Scientist: The target is an NAD-dependent protein deacetylase, with this sequence: MSDITAAQTTLQQAQHIVFMTGAGVSTPSGIPDYRSKNGLYTEHHNAEYYLSHAFLAEHPLEFYQYLQSNLYYPDAQPNVIHQKMAALTQQGRASVITQNIDNLYGVAKTAQLVEFHGNLYQVYCTKCGQHVDWHEYLKSPYHQTDHGYLRPNVVLYDEGIASANIERAVQYLQQADLVVICGTSFRVYPFAGLIDYRNPKAQVLAINAEPLQLPFAFTMVQQDAVDFFEGVQV

The starting design is a 73-residue minibinder: MDGKVFFSKVLREDDDHIYVVFALLRRDKRDGDKFYILHKVRVPKRNARLLRDDDGRLFYEFSFEGVRIRAFI

The two are predicted to dock like this:
């Protein structure tokens, strides 16, 4: 049995899988890894500033333009990675904890989902606090009824992670018999710190086209994630 | 989870300092929602104690803004 086939079998036999995912699961859907784009800083600002609460507060129109130009891909569709993971959650066999804000797990109708950094398609008015249809946000940075500026429910630089998201993620990890790291370098904190809360008996797999260096025991599956999940029967 | 600290880890150390990342629970003044805020700090070793837990794991213990932090190596 090949190492890839063995990993697919492990995944197909597991009863409580936790998927921990990053931008690499969404690049096959046409969404670039925004950290790679933000790693090529402009002459005037670094990427952390463009995605900061301070930038939104001081330059709300520039923030809006940055998001519309760089982060919104409203026509993107889930790929086989999202679809196979979502199917496993619908069977009650898996949960997904994602760094991604692209809503593709939502579009795939994932049942047990933690959007650790929020969701670009959950928009609200900063003046009144009401949720606003994200299609309105694509047309204007302002809430039509009160002229407050709109923003997505995403974690900006210098903002914290909602405690409920961490609590749900920890609960899933404590029940896991398998943790699968997919499409992420696993270097972003506090997301990467979640692994320390896993069931100590859980196996850990990493599925990535490039090898990962991780400070804990894991099985490395070096394969393209689309190819890997096409071979997983759900 | 009832702790004030989500996680804590030593990223690196040199002769005189440790470089630590951790997340602290904070409350938003406006709506009372609770959030974990990430901190990256440089801690002089003279302000930290090197200890070993019951499983034999080494960690540094220090104080940050009145909170005891245990940062694992």
């Amino acid at each position: 049995m090949s190492d890839i086939t063995a990993a697919q079998t492990t995944l197909q036999q597991a009863q409580h899988i936790v998927f921990m995912t990053g931008a690499g699961v969404s690049t096959p859907s046409g969404i670039p890894d925004y950290r790679s784009k933000n790693g090529l800083y402009t002459e005037h600002h670094n990427a952390e500033y463009y995605l900061s609460h301070a930038f939104l507060a001081e330059h709300p129109l520039e923030f809006y333009q940055y998001l519309q130009s760089n982060l919104y891909y409203p026509d993107a569709q889930p790929n086989v990675i999202h679809q196979k993971m979502a199917a496993l959650t619908q069977q009650g066999r898996a949960s997904v904890i994602t760094q991604n804000i692209d809503n593709l797990y939502g579009v795939a109708k994932t049942a047990q989902l933690v959007e650790f950094h929020g969701n670009l398609y959950q928009v609200y008015c900063t003046k009144c606090g009401q949720h606003v249809d994200w299609h309105e946000y694509l047309k204007s940075p302002y809430h039509q009824t009160d002229h407050g500026y709109l923003r997505p429910n995403v974690v900006l630089y210098d903002e914290g992670i909602a405690s409920a998201n961490i609590e749900r993620a920890v609960q899933y990890l404590q029940q896991a018999d398998l943790v699968v790291i997919c499409g992420t370098s696993f270097r972003v904190y506090p997301f990467a710190g979640l692994i320390d809360y896993r069931n100590p008996k859980a196996q850990v797999l990493a599925i990535n086209a490039e090898p990962l260096q991780l400070p804990f025991a894991f099985t490395m599956v070096q394969q393209d994630a689309v190819d890997f999940f096409e071979g997983v029967q759900v | 989870m009832d702790g004030k600290v989500f996680f804590s880890k030593v990223l690196r150390e040199d002769d005189d300092h440790i470089y630590v990342v951790f997340a602290l629970l904070r409350r938003d003044k406006r709506d009372g929602d609770k959030f974990y805020i990430l901190h990256k700090v440089r801690v002089p070793k003279r302000n930290a104690r090197l200890l070993r837990d019951d499983d034999g794991r080494l960690f540094y213990e220090f104080s940050f803004e009145g909170v005891r932090i245990r940062a694992f190596i």

Where do they meet?

Colleague: The binder's third strand runs along target residues Glu159 to Ser163, with backbone hydrogen bonds from binder Lys34 and Tyr36. Binder Phe6 lies against a hydrophobic target patch of Ile166, Pro190, Leu194 and Tyr197, while binder Phe7, Val21 and Leu38 meet target Tyr189. All the structures and binding effects we discuss are predicted, not measured.

Scientist: Do Ala23→Lys and Lys34→Glu bring about stronger binding than the starting design's?

Colleague: No, predicted binding weakens greatly. Binder Ala23 grazes target Pro190, and binder Lys34 bonds through its backbone to target Ser163. The mutant cannot be placed reliably, so its contacts are unknown. A long charged chain beside the proline could be unfavorable, as could the charge reversal at 34.

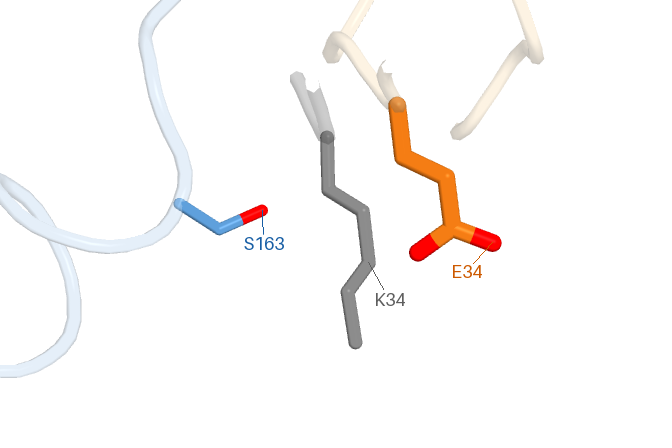
Lys34→Glu beside target Ser163, with the old side chain gray, the new one orange and the target blue. The close-ups each come from a single predicted structure, whose polar contacts are dashed; the text goes by what most predictions agree on, which may be fewer bonds.

Scientist: How would you rate Phe7→His with Ala23→Gln for affinity: positive, negative or null?

Colleague: Negative, by the prediction. Binder Phe7 rests against target Tyr189, Pro190 and Gly193. Both mutations bring polar groups toward a largely nonpolar surface, which may be costly, though no dependable pose shows where they end up.

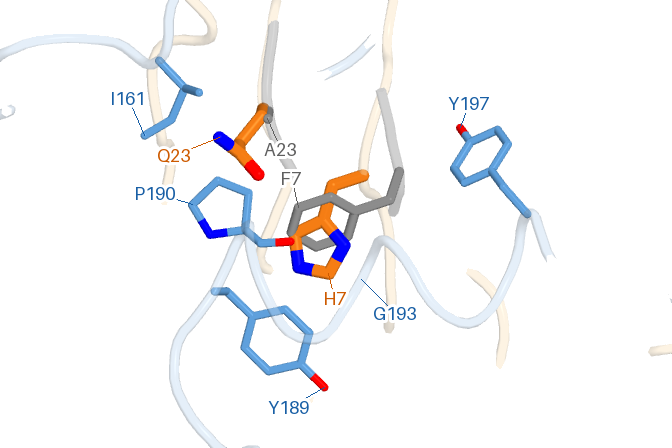
Phe7→His and Ala23→Gln, laid onto the earlier design's pose, near target Tyr189, Pro190 and Gly193.

Scientist: Would Met1→Arg and Phe6→Trp hurt how this binder sticks to the target?

Colleague: Yes, they're predicted to hurt. Binder Met1 has no steady contact, whereas Phe6 sits in the hydrophobic patch. That makes the larger ring the likelier cause, but the mutant's placement is uncertain and the mutations come together.

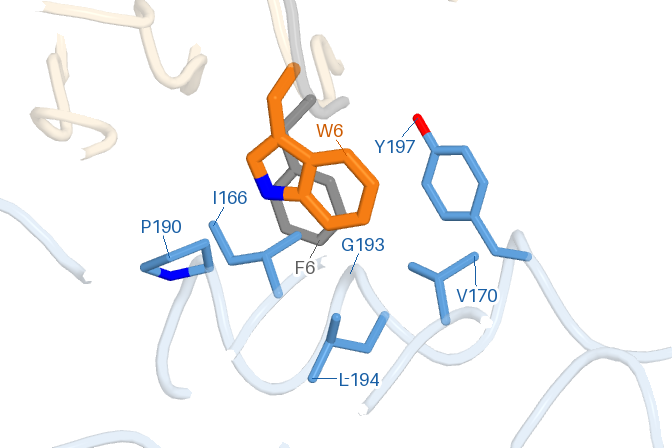
Phe6→Trp among target Ile166, Pro190, Leu194 and Tyr197.

Scientist: Do Phe6→Asn and Phe7→Val hurt binding?

Colleague: Yes, modelled binding suffers badly. The two binder rings cover target surface from Ile166 across to Tyr189. A small polar amide and a short branched chain would probably bury less of it, although the new contacts can't be assigned.

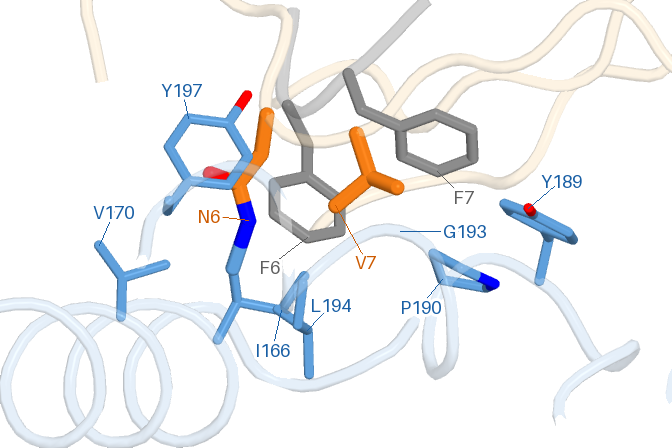
Phe6→Asn and Phe7→Val near target Ile166, Tyr189, Pro190 and Tyr197.

Scientist: Do Ala23→Gly and Leu38→Glu give stronger binding than the running best?

Colleague: No, computed binding is much weaker, and no trustworthy pose emerges. Binder Leu38 lies against target Tyr189. Glutamate would have to shed water to sit on that ring, and glycine removes the methyl near target Pro190 and may loosen the binder's second strand.

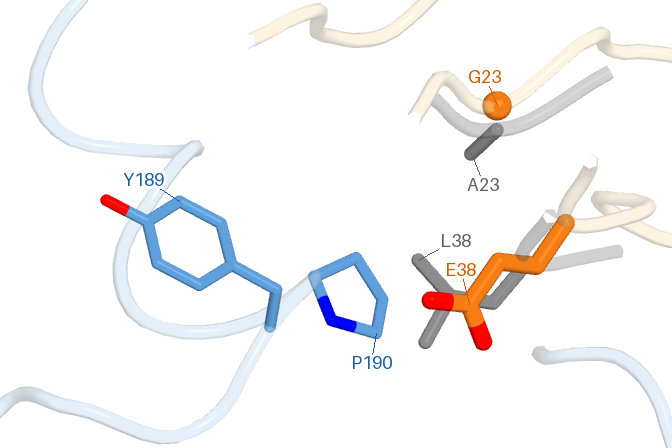
Leu38→Glu and Ala23→Gly beside target Tyr189 and Pro190.

Scientist: Is Phe6→Tyr with Phe7→Trp positive, negative or null for affinity?

Colleague: The expected effect is negative. Both binder positions stay aromatic, yet the original fit around target Pro190 gives way to an uncertain placement. Aromatic character alone seems insufficient, and the added hydroxyl or bulk may fit poorly.

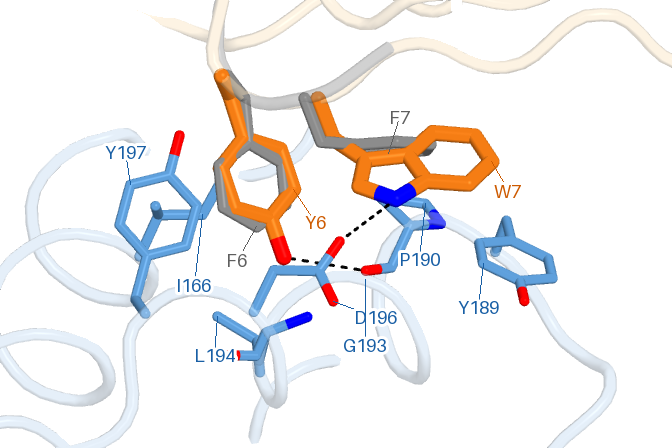
Phe6→Tyr and Phe7→Trp near target Tyr189, Pro190, Leu194 and Tyr197.

Scientist: Would Lys34→Arg, Phe35→His and Tyr36→Glu hurt the binder's hold?

Colleague: Yes, they're predicted to hurt a great deal. Binder Phe35 covers target Gly160, Ile161 and Ala162. Binder Tyr36 pairs with the backbone of target Ile161 and leans on Ser163 and Ile166. The mutant's contacts are unresolved, but more polar side chains plausibly strip away the packing that supports this strand pairing.

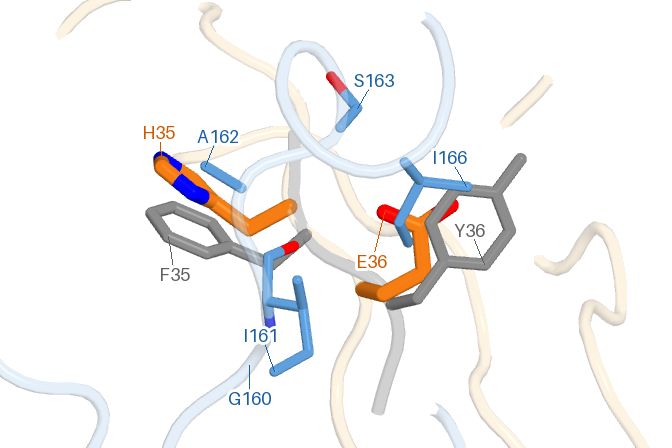
Tyr36→Glu and Phe35→His along target Gly160 to Ser163 and Ile166.

Scientist: Do Phe6→Arg, Leu25→Ile and Tyr36→Phe hurt binding?

Colleague: Yes, severely in the prediction, so the starting design is still the running best. Arginine puts a charge where binder Phe6 meets the hydrophobic patch, which is my main suspect. Binder Leu25 only brushes target Ser163, and position 36 loses just a hydroxyl, but with no reliable pose or separate mutants, neither is cleared.

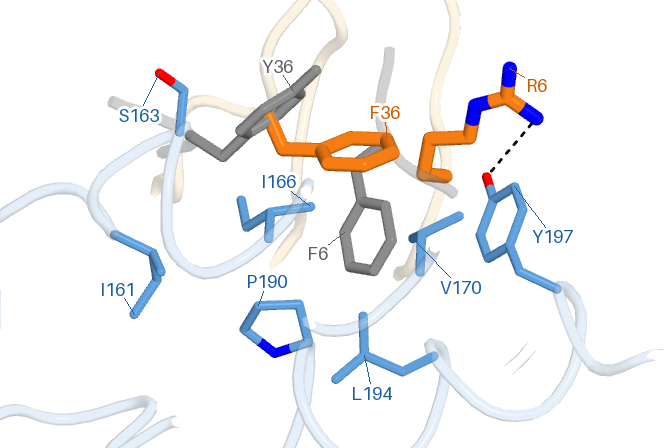
Tyr36→Phe and Phe6→Arg near target Ile161, Ser163, Ile166 and Leu194.

Scientist: Do Val21→Ala and Ile37→Tyr bring about stronger binding?

Colleague: Yes, stronger binding is predicted, and this mutant becomes the running best. Binder Ile37 hardly reaches target Glu159 and Gly160, whereas tyrosine settles against both. Glycine leaves the backbone exposed, which may suit a flat ring. Binder position 21 loses its contact with target Tyr189, so the visible gain is at 37, though neither mutation is tested alone.

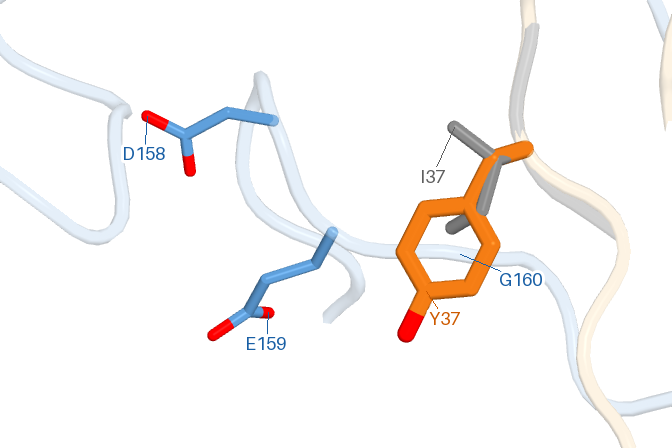
Ile37→Tyr beside target Asp158, Glu159 and Gly160.

Scientist: How do you rate Ser8→Ala, Arg30→Asp and Tyr37→Gln for affinity?

Colleague: Negative, as modelled. Binder Gln37 only skims target Asp158 to Gly160, and neighboring binder Phe35 loses its packing against target Ile161 and Ala162. Binder positions 8 and 30 have no steady contact before or after. This fits a useful ring at 37, although the charge reversal at 30 could act indirectly.

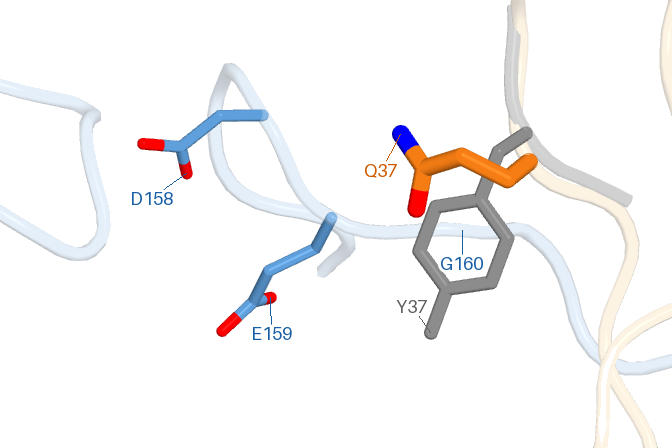
Tyr37→Gln beside target Asp158, Glu159 and Gly160.

Scientist: Would Tyr36→Leu and Tyr37→Thr hurt how it sticks?

Colleague: Yes, a large loss is expected. The binder's two tyrosines lie along the target, one on Ser163 and Ile166, the other on Glu159 and Gly160. Smaller side chains may leave that stretch poorly covered, but the mutant's position is too uncertain to tell.

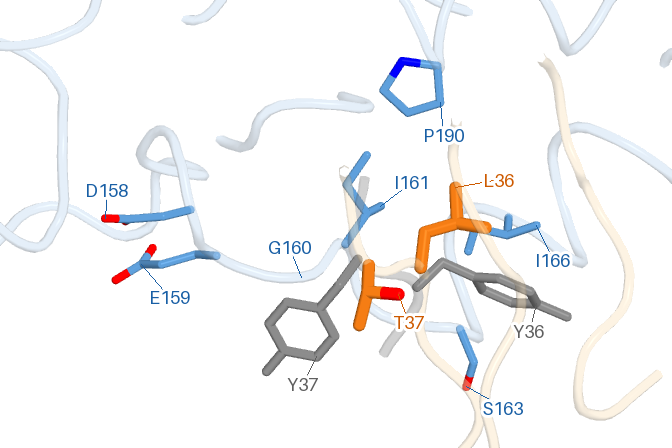
Tyr36→Leu and Tyr37→Thr near target Glu159, Gly160, Ser163 and Ile166.

Scientist: Do Val5→Leu and Lys34→Ile hurt binding?

Colleague: Yes, computed binding is weaker. Binder Ile34 keeps the backbone hydrogen bonds to target Ser163 and even adds packing there, while binder position 5 loses a faint touch on target Tyr197. These contacts don't explain the loss well.

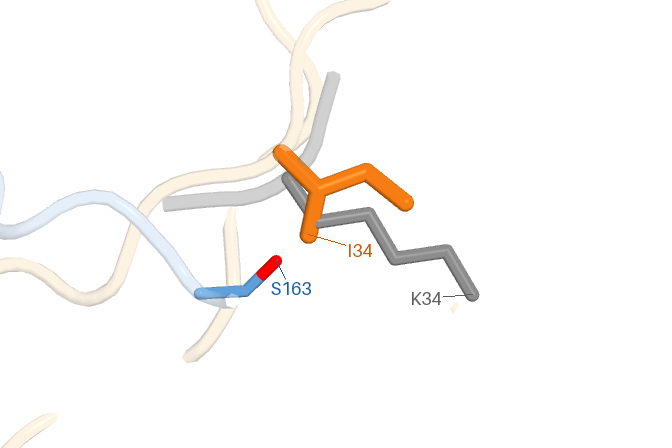
Lys34→Ile beside target Ser163.

Scientist: Do Phe6→Trp, Leu25→Phe and Tyr36→Ala strengthen binding over the running best?

Colleague: No, predicted binding weakens. Binder Trp6 keeps the old contacts and also reaches target Phe116. Binder Ala36 retains the backbone bond to target Ile161 but gives up Ser163 and Ile166, which binder Phe25 now covers. Perhaps a ring supplied from the second strand can't replace Tyr36, or tryptophan fits less well despite its reach.

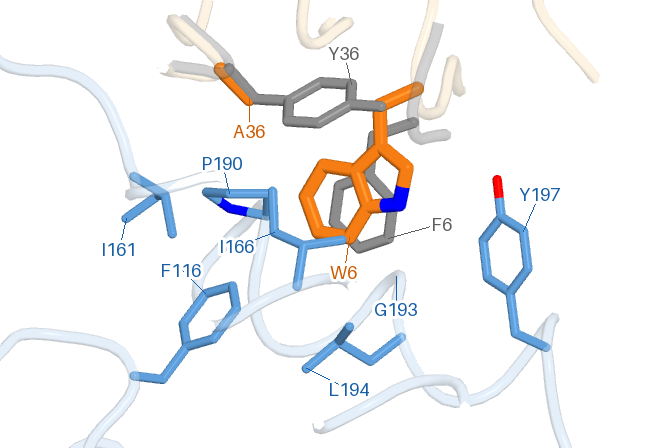
Phe6→Trp and Tyr36→Ala near target Phe116, Ile161, Ile166 and Tyr197.

Scientist: Is Phe7→Gly with Lys9→Arg positive, negative or null for affinity?

Colleague: Positive, the prediction says, and both join the running best. Binder Arg9 keeps lysine's contact with target Tyr189 and adds a salt bridge to target Asp196. Binder Gly7 gives up the ring's packing and only grazes target Gly193 and Tyr197. Binder Phe6 loses its backbone bond to target Tyr197, but binder Ala21 and Ala23 now rest on target Tyr189 and Pro190, respectively. The charge pair may help, and removing the ring may let the sheet sit closer.

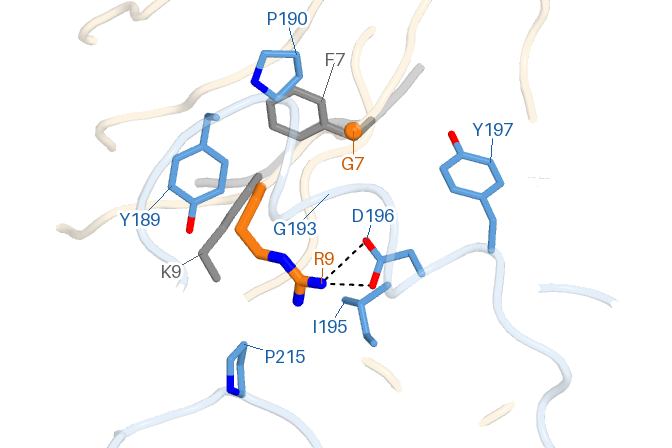
Phe7→Gly and Lys9→Arg near target Tyr189, Gly193, Asp196 and Tyr197.

Scientist: Would Arg9→Gln and Leu11→Phe hurt the binder's grip?

Colleague: No, no real effect is predicted, and the running best stays. Binder Gln9 loses the salt bridge and the contact with target Tyr189, but meets target Ala192 and Gly193, hydrogen bonding to the latter's backbone. Binder position 11 stays on Tyr189, and binder Phe6 gains target Phe116. These gains may offset the losses, so that salt bridge looks replaceable.

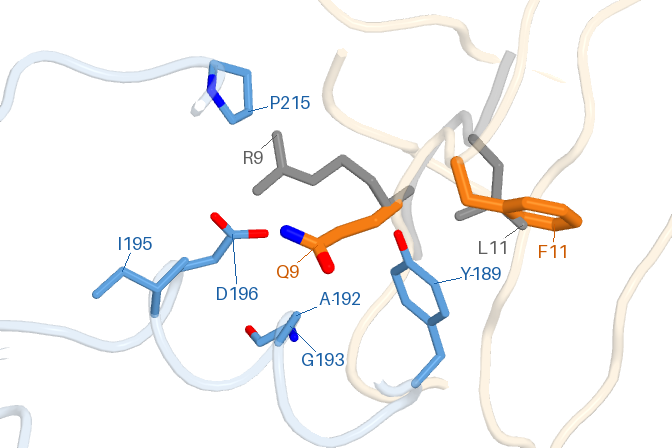
Arg9→Gln and Leu11→Phe near target Tyr189, Ala192, Gly193 and Asp196.

Scientist: Do Leu11→Ile, Asp31→Ser and Phe72→Pro hurt binding?

Colleague: No, they're predicted to help, and all three are carried forward. Binder Ile11 lies against target Tyr189 as leucine does, binder position 31 has no steady contact either way, and binder Pro72 gains a glancing touch on target Asp196. Such small contact changes leave the improvement unexplained.

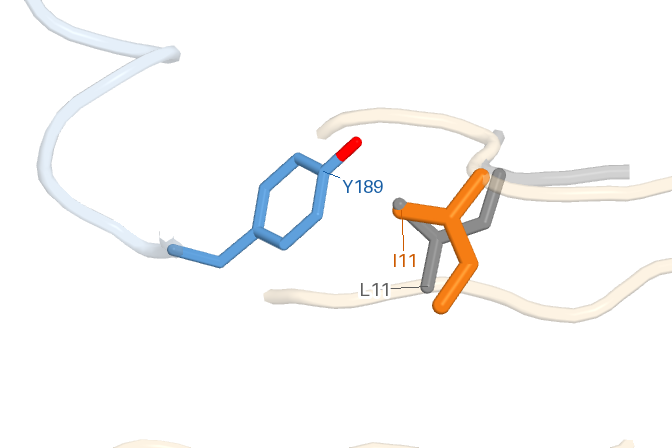
Leu11→Ile beside target Tyr189.

Scientist: Do Leu38→Lys and Pro72→His bring about stronger binding than the running best?

Colleague: No, modelled binding weakens. Where binder Leu38 sits against target Tyr189, lysine only brushes it and target Tyr157. Binder His72 also loses the light touch on target Asp196. Mutants with either charge at 38 fare worse, suggesting a preference for a nonpolar chain, though each carries another mutation.

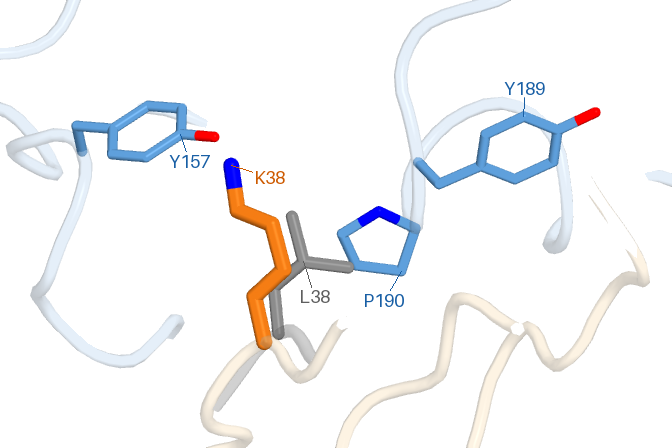
Leu38→Lys near target Tyr157, Tyr189 and Pro190.

Scientist: How would you rate Gly7→Leu with Tyr36→Met for affinity?

Colleague: Strongly negative in the prediction, with no credible pose. Leucine restores bulk where binder Gly7 skims target Pro190, Gly193 and Tyr197, and methionine removes the ring lying on target Ser163 and Ile166. Either could spoil the fit.

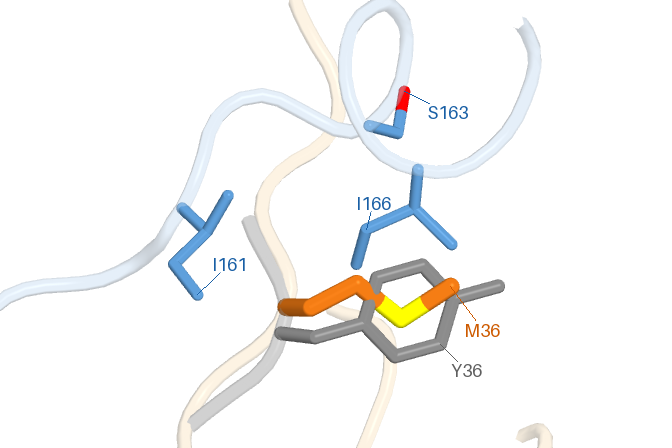
Tyr36→Met near target Ile161, Ser163 and Ile166.

Scientist: Which design is best overall?

Colleague: The one carrying Phe7→Gly, Lys9→Arg, Leu11→Ile, Val21→Ala, Asp31→Ser, Ile37→Tyr and Phe72→Pro. It is predicted to bind far better than the start, with a confidently modelled interface. Its sequence is: MDGKVFGSRVIREDDDHIYVAFALLRRDKRSGDKFYYLHKVRVPKRNARLLRDDDGRLFYEFSFEGVRIRAPI

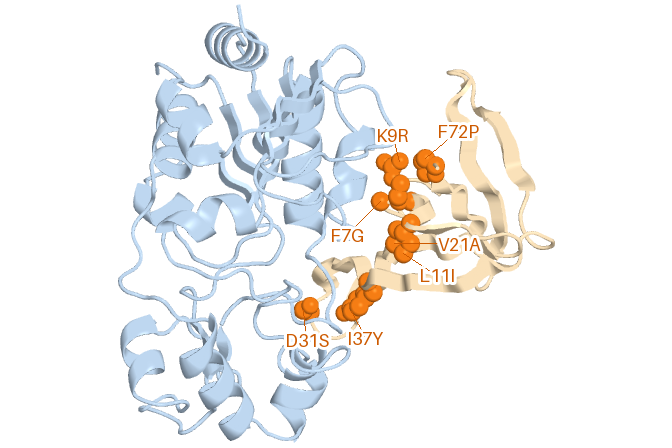
The final complex, with the target pale blue, the binder pale orange and side chains that differ from the start as orange spheres.

Scientist: So what does this target want from a binder?

Colleague: The predictions favor a strand whose backbone at binder positions 34 and 36 pairs with target Ser163 and Ile161, with the rings of binder Phe35, Tyr36 and Tyr37 covering that stretch. They favor phenylalanine at binder position 6 for the hydrophobic patch. Around target Tyr189 and Pro190, they favor nonpolar binder Ile11 and Leu38, with small residues at 7, 21 and 23. Binder Arg9 and Arg57 form salt bridges to target Asp196, though a hydrogen-bonding glutamine at 9 does about as well alongside Phe11.

Because the mutations come in groups, each preference is an inference. With that caution, the predictions argue against replacing binder Phe6 or Tyr36, removing the ring at 37, putting a charge at 38 or placing long polar side chains at 23.